Side-chain swaps in a nanobody against a ribonuclease HI family protein

The target was a ribonuclease HI family protein from a Nitrososphaeria archaeon.

Target sequence: MQTNHGTQELSEVEIYVDGASRGNPGPAGIGVVLKFDSKTICFKKFIGNKTNNEAEYLALLEGLKLAIGINAKKVKVFSDSELIIKQLKGEFSVKETRLSKLYSKVKELERLLNIEYFYIPRESNKLADELANEAIDEGR

Starting nanobody, numbered sequentially rather than by an antibody scheme: QVQLQESGGGLVQAGGSLRLSCAASGSDIGSNIVTWYRQAPGKQREWVATMIPGGILIYASSVEGRFTLSRDNAKNTVYLQMNSLKPEDTAVYYCNLIDSFGMYWGQGTQVTVSS

The predicted pose of the binder on its target:
């Protein structure tokens, strides 16, 4: 049964996210790499003056908004931030007010998706890291 | 109060074309994610195409090559040009916007493609 009219939605999307800051806080950027249907979409954004952890959460937030926008059903999120992965899995608490607000926004978006979170080494997240740094270098 | 107003739907013969418009107020289309969905009677909502900031355009495989997204920032409006229409494109087409505060839907515009 290989033909099915009406069945063509994205069911699974991979998202690699990274936030970078030049200072803590300092000029900051985010990188997002979205993979689905043999396509790779790269997104970067300068986010102004942010801490490194704020940048990590903002990168995730943008990645999830992209996944929702393309009607992804299952999302695998890859991050080299052990802190945010453990916080999102409920293993660590979120105490800082600014991070808690971002965490809450991520949790709101999670209700629209079936998400798995994966911690990966920095060496495995190079493209997202490069995008984040390019965003800072361009200042926009 | 983000509001989305779709227009441009109608009845068209197979092989024909229509251009849908999604006019937004209360949120900027250029800075946010704007998506077209469609829903045929008795079917689940189907993703059609997404415009994200930076000029990135993404299409469902069923419409790629036939449908084209564009925008007019001065009018705060996103367009969906639909060419080579088929009866299976018959649906209510909905515009969706995601900004920093929430997700918003228009009321939809009917597209009917006759054979």
């Amino acid at each position: 049964m290989q033909t099915n009219h009406g069945t063509q939605e994205l069911s699974e999307v991979e998202i690699y996210v990274d936030g970078a800051s030049r200072g803590n806080p300092g000029p900051a950027g985010i990188g997002v790499v979205l993979k689905f249907d043999s396509k790779t979409i790269c997104f970067k954004k300068f986010i102004g003056n942010k801490t490194n952890n704020e940048a990590e959460y903002l990168a995730l937030l943008e990645g999830l908004k992209l996944a929702i926008g393309i009607n992804a059903k299952k999302v695998k999120v890859f991050s080299d931030s052990e802190l945010i992965i453990k916080q999102l899995k409920g293993e660590f608490s979120v105490k800082e007010t600014r991070l808690s607000k971002l965490y809450s926004k991520v949790k709101e978006l999670e209700r629209l998706l079936n998400i798995e979170y994966f911690y990966i080494p920095r060496e495995s997240n190079k493209l997202a890291d490069e995008l984040a740094n390019e965003a800072i270098d361009e200042g926009r | 109060q983000v509001q989305l107003q779709e227009s441009g739907g109608g009845l068209v013969q197979a092989g024909g074309s229509l251009r849908l418009s999604c006019a937004a107020s209360g949120s900027d289309i250029g800075s946010n994610i704007v998506t077209w969905y469609r829903q045929a009677p008795g079917k689940q909502r189907e993703w059609v195409a997404t415009m994200i900031p930076g000029g990135i355009l993404i299409y469902a495989s069923s419409v790629e090559g036939r449908f084209t997204l564009s925008r007019d920032n001065a009018k705060n409006t996103v367009y969906l040009q639909m060419n080579s229409l088929k009866p299976e494109d018959t649906a209510v087409y909905y515009c969706n916007l995601i900004d920093s505060f929430g997700m918003y839907w228009g009321q939809g515009t009917q597209v009917t493609v006759s054979s």

All structures and all effects on binding were computed, not measured.

Trial 1. Ile58→Met and Ser100→Arg, applied to the starting design as the first template, made the modelled interaction much weaker. No reliable complex emerged. In CDR2, Ile58 had rested on the target's strand residues Phe36 and Ile41, while Ser100 in CDR3 had grazed target Lys65 and Lys105. Arginine may have been repelled by those lysines.

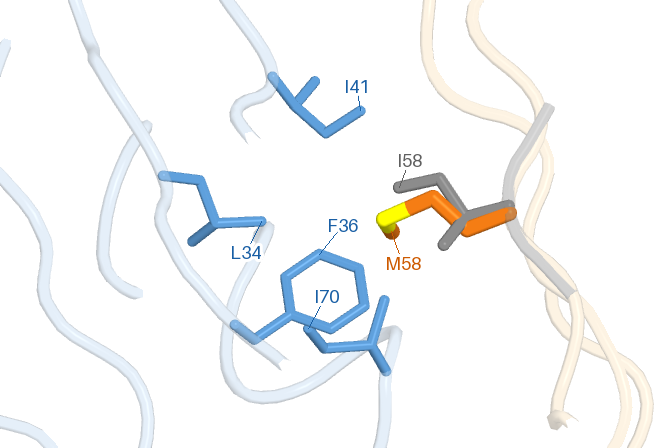
Ile58→Met overlaid on the template's pose near target Phe36 and Ile41, with the old side chain gray, the new one orange and target residues blue. Only one of the repeated predictions is pictured each time, with dashes for its possible hydrogen bonds; the description keeps to bonds found in a majority of the models.

Trial 2. Ile33→Thr, Ile52→Ala and Ile58→Arg were strongly disfavored by the calculation. Ile33 in CDR1 had lain against the target's helical Lys65 and Leu66, and Ile52 in CDR2 against Leu66. Shrinking both while placing a charge beside target Phe36 probably dismantled much of the hydrophobic contact.

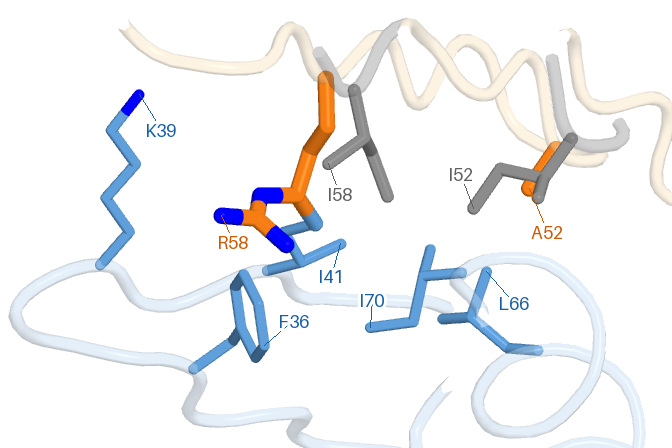
Ile58→Arg and Ile52→Ala with target Phe36, Ile41 and Leu66.

Trial 3. Thr50→His and Ile52→Leu were predicted to be very harmful. Thr50 in CDR2 had hydrogen-bonded to the backbone of target Gly69 and touched Ile70. A bulky ring may not have fitted so near the helix, though leucine's different branching could also have disturbed the contact with target Leu66.

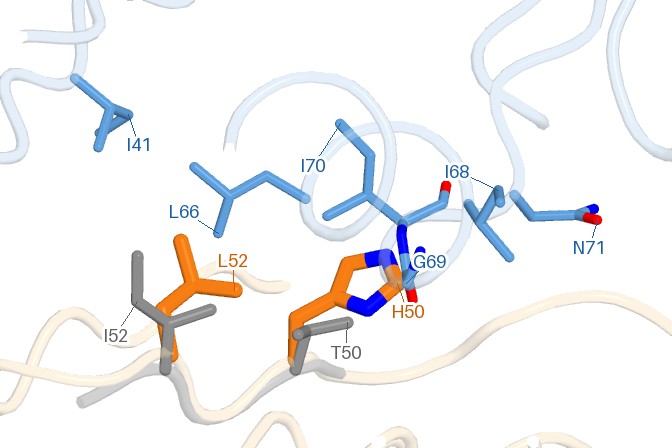
Thr50→His and Ile52→Leu overlaid on the template's pose near target Leu66, Gly69 and Ile70.

Trial 4. With Leu57→Thr, Ile58→Val and Ser100→Asn, the modelled interaction grew stronger, and this variant became the template. Val58 still covered target Phe36 and Ile41, and position 57 made no lasting contact before or after. Asn100 gained a hydrogen bond to target Lys65, a plausible but unisolated source of the improvement.

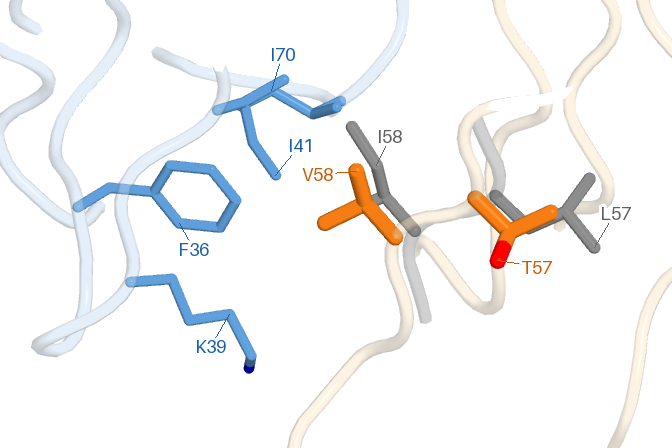
Ile58→Val and Leu57→Thr with target Phe36, Ile41 and Ile70.

Trial 5. Thr35→Leu, Val58→Arg and Asn100→Thr had a strongly negative predicted effect. Leucine could not reproduce the hydrogen bond from Thr35 in CDR1 to the target's Gly69 backbone and may have crowded it. Arginine again brought charge to a hydrophobic patch, and Thr100 was perhaps too short to reach target Lys65.

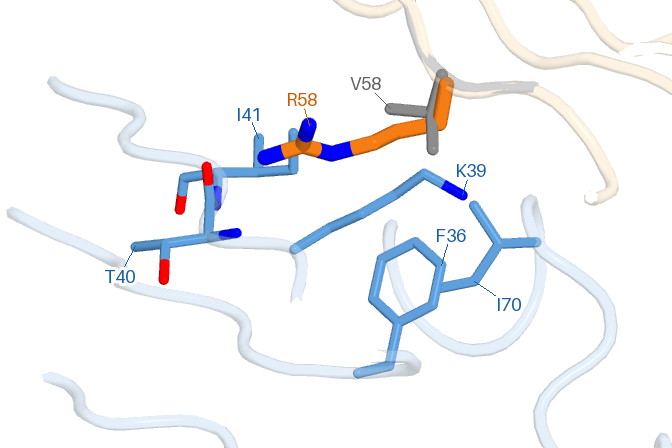
Val58→Arg overlaid on the template's pose near target Phe36, Ile41 and Ile70.

Trial 6. Ile33→Arg and Pro53→Gly greatly weakened the modelled interaction, leaving no credible pose. Arginine put a positive charge where isoleucine had touched target Lys65 and Leu66. Glycine removed the ring that had met target Phe43 and may also have loosened CDR2.

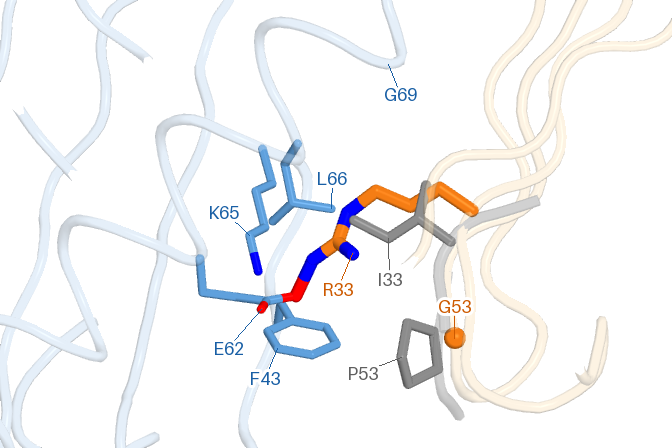
Ile33→Arg and Pro53→Gly with target Phe43, Lys65 and Leu66.

Trial 7. The calculation heavily disfavored Ile98→Ser with Asp99→Asn. In CDR3, Ile98 had leaned on target Lys65 and Ile68, whereas Asp99 had only brushed Lys65. Losing the nonpolar cover seemed the likelier cause, although a negative charge near the lysine disappeared too.

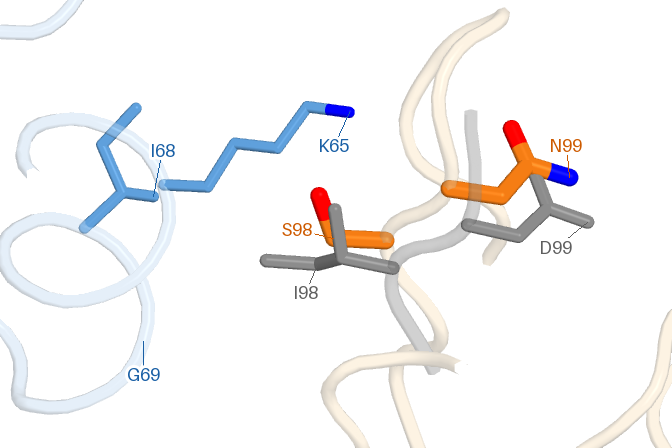
Ile98→Ser and Asp99→Asn with target Lys65 and Ile68.

Trial 8. Ile52→Leu, Pro53→Leu and Ile98→Pro were together predicted to be severely harmful. The original residues had contacted target Leu66, Phe43 and the Lys65/Ile68 pair, respectively. All the replacements were nonpolar, which suggested that shape mattered, or that removing one proline and adding another distorted the loops.

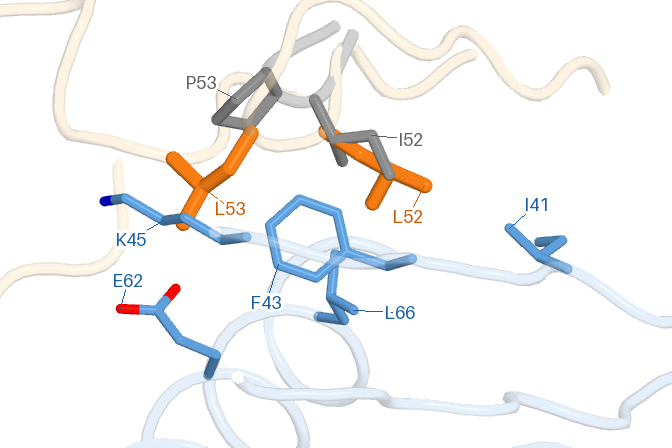
Ile52→Leu and Pro53→Leu with target Phe43 and Leu66.

Trial 9. For Ile33→Phe, Thr50→Asp and Ile52→Ala, the predicted effect was sharply negative. One isoleucine on target Leu66 became bulkier and the other smaller. Aspartate, in place of the hydrogen-bonding threonine, may have faced the Gly69 carbonyl oxygen with no hydrogen to donate.

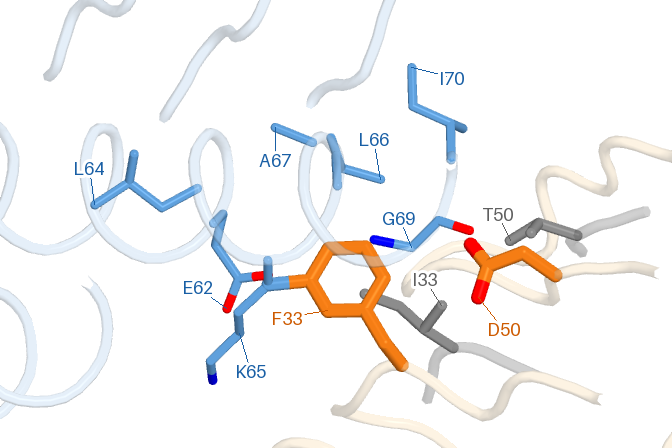
Ile33→Phe and Thr50→Asp with target Lys65, Leu66, Gly69 and Ile70.

Trial 10. Gly54→Gln and Asn100→Asp were favored by the calculation, and both were carried into the template. Gln54 in CDR2 reached target Phe43, where glycine had made no stable contact. Asp100 turned the hydrogen bond with target Lys65 into a salt bridge. Either could have accounted for the gain.

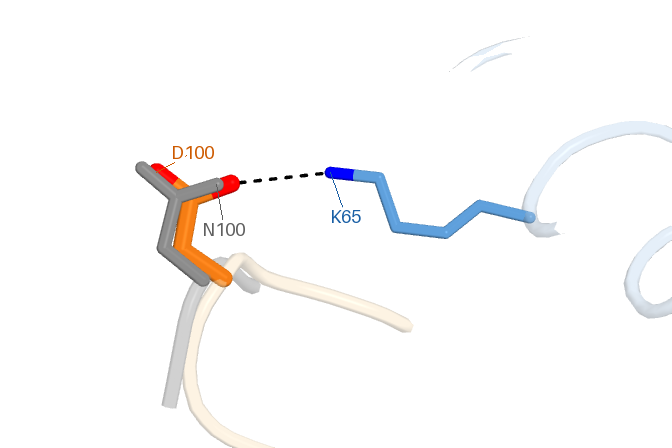
Asn100→Asp with target Lys65.

Trial 11. After Thr50→Arg, Gln54→Phe and Asp100→Tyr, the modelled interaction was far weaker. Tyrosine could not keep the salt bridge to target Lys65, and arginine was probably too long for threonine's place against Gly69. With no dependable pose, the fit of Phe54 against target Phe43 could not be judged.

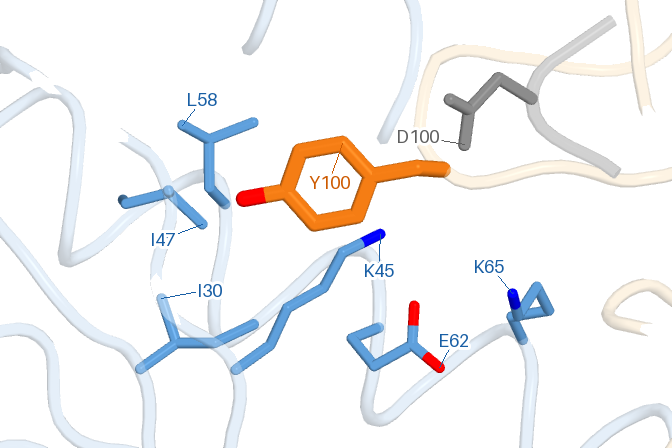
Asp100→Tyr with target Glu62 and Lys65.

Trial 12. Ile29→Val and Ile98→Leu were predicted to be harmless but no better, so the template stood. Position 29 stayed out of the interface, and Leu98 kept the contacts with target Lys65 and Ile68. The pose shifted: framework Tyr37 lost its hydrogen bonds to the target's Ile68 and Gly69 backbone and its contact with Asn71. Meanwhile Thr50, Ile56 and Val58 gained packing on target Gly69, Ile41 and Ile70, respectively, perhaps in compensation.

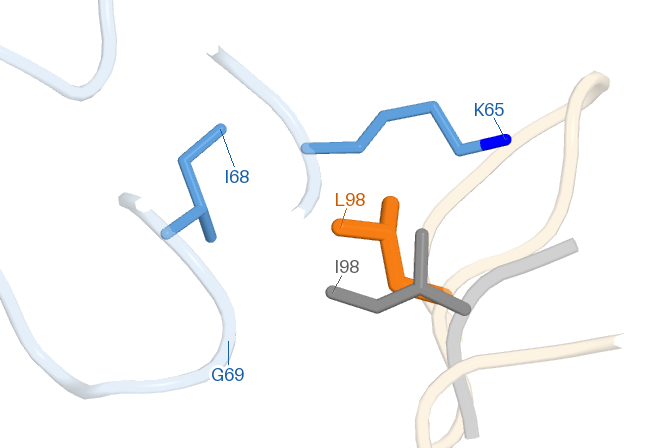
Ile98→Leu with target Lys65 and Ile68.

Trial 13. Thr35→Val and Tyr59→Lys were predicted to be helpful and gave the next template. Valine, shaped like threonine, traded the hydrogen bond to target Gly69 for nonpolar contact. Position 59 in CDR2 lost a backbone hydrogen bond to target Lys39. The pose moved, with the same gains and losses elsewhere as in trial 12, so that movement alone did not explain the benefit. Valine may have suited the close approach to Gly69, but it was not tested alone.

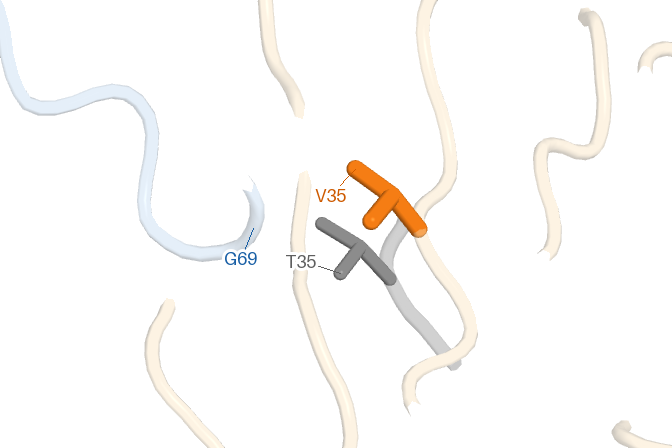
Thr35→Val with target Gly69.

Trial 14. Asp28→Ser and Phe101→Thr left the modelled interaction essentially unchanged and were not kept. Although the pose shifted, neither position, in CDR1 and CDR3 respectively, held a lasting contact with the target before or after.

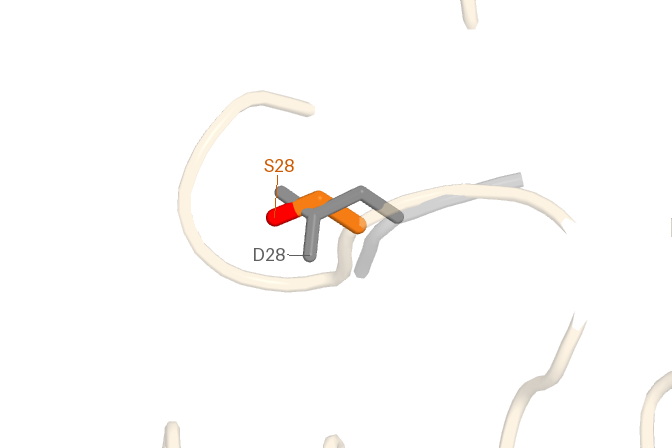
Asp28→Ser, with no target residue near enough to be drawn.

Trial 15. Val58→Ala with Phe101→Thr had a negative predicted effect. Valine had packed against target Phe36 and Ile70, but alanine only skimmed these and Ile41. Since Thr101 made no contact and had been tolerated in trial 14, the underfilled hydrophobic patch was the likelier cause.

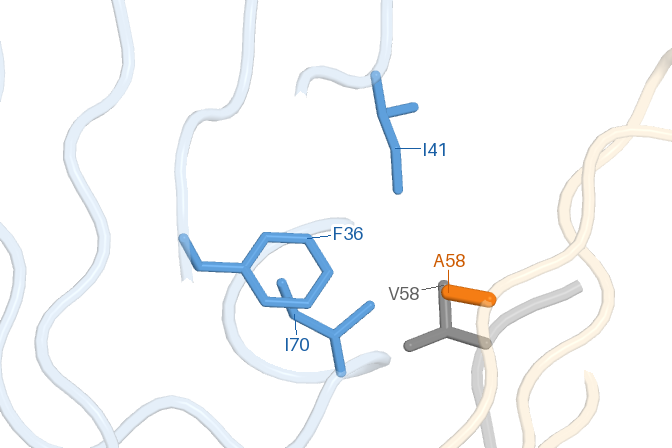
Val58→Ala with target Phe36, Ile41 and Ile70.

Trial 16. Ile98→Leu with Phe101→Thr was disfavored by the calculation, although each swap had appeared in a neutral pair. The pose shifted, Leu98 added target Ile68 to the existing Lys65 contact, and Thr101 remained off the target. These contacts did not explain the decline.

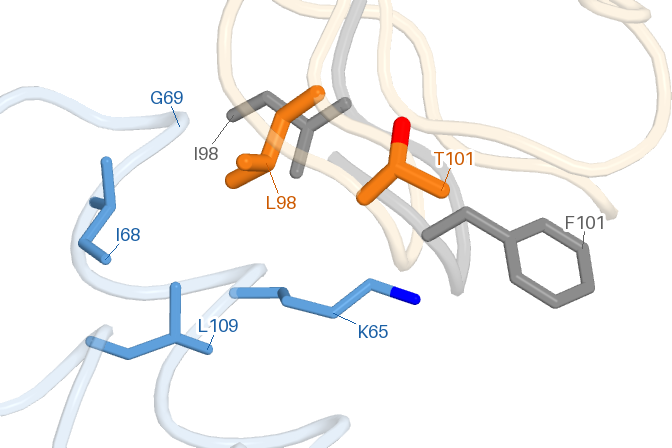
Ile98→Leu and Phe101→Thr with target Lys65 and Ile68.

The best design was the template from trial 13, with a confidently modelled interface and much stronger predicted binding than the start. It carried Thr35→Val, Gly54→Gln, Leu57→Thr, Ile58→Val, Tyr59→Lys and Ser100→Asp.

Final sequence: QVQLQESGGGLVQAGGSLRLSCAASGSDIGSNIVVWYRQAPGKQREWVATMIPQGITVKASSVEGRFTLSRDNAKNTVYLQMNSLKPEDTAVYYCNLIDDFGMYWGQGTQVTVSS

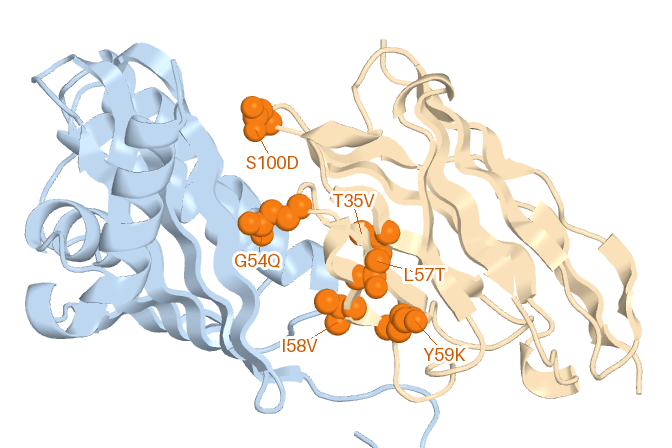
The final complex, with the target pale blue, the binder pale orange and side chains differing from the start as orange spheres.

Overall, the predictions favored a closely fitted, mostly hydrophobic surface over the target's Lys65–Ile70 helical stretch and neighboring strand residues. On the helix, binder Ile33, Ile52 and Ile98 covered Lys65 and Leu66, Met103 met Ile68, and framework Trp47 met Ile70 and the adjoining Asn71. Target Gly69 suited small, branched partners: valine at binder position 35 and a hydrogen-bonding threonine at 50. On the strands, binder Pro53 and Gln54 lay against Phe43 and Ile56 against Ile41, while Val58 spanned Phe36 and helical Ile70. At position 100, the favored designs offered target Lys65 a hydrogen-bond acceptor or a negative charge, with aspartate retained despite nearby target Glu62.

The predictions argued against arginine at binder positions 33, 50, 58 or 100, larger side chains at 35 or 50, shrinking the hydrophobic residues at 33, 52 or 98, going below valine at 58, and replacing Pro53. Because every trial combined swaps, these preferences were inferred from groups of changes.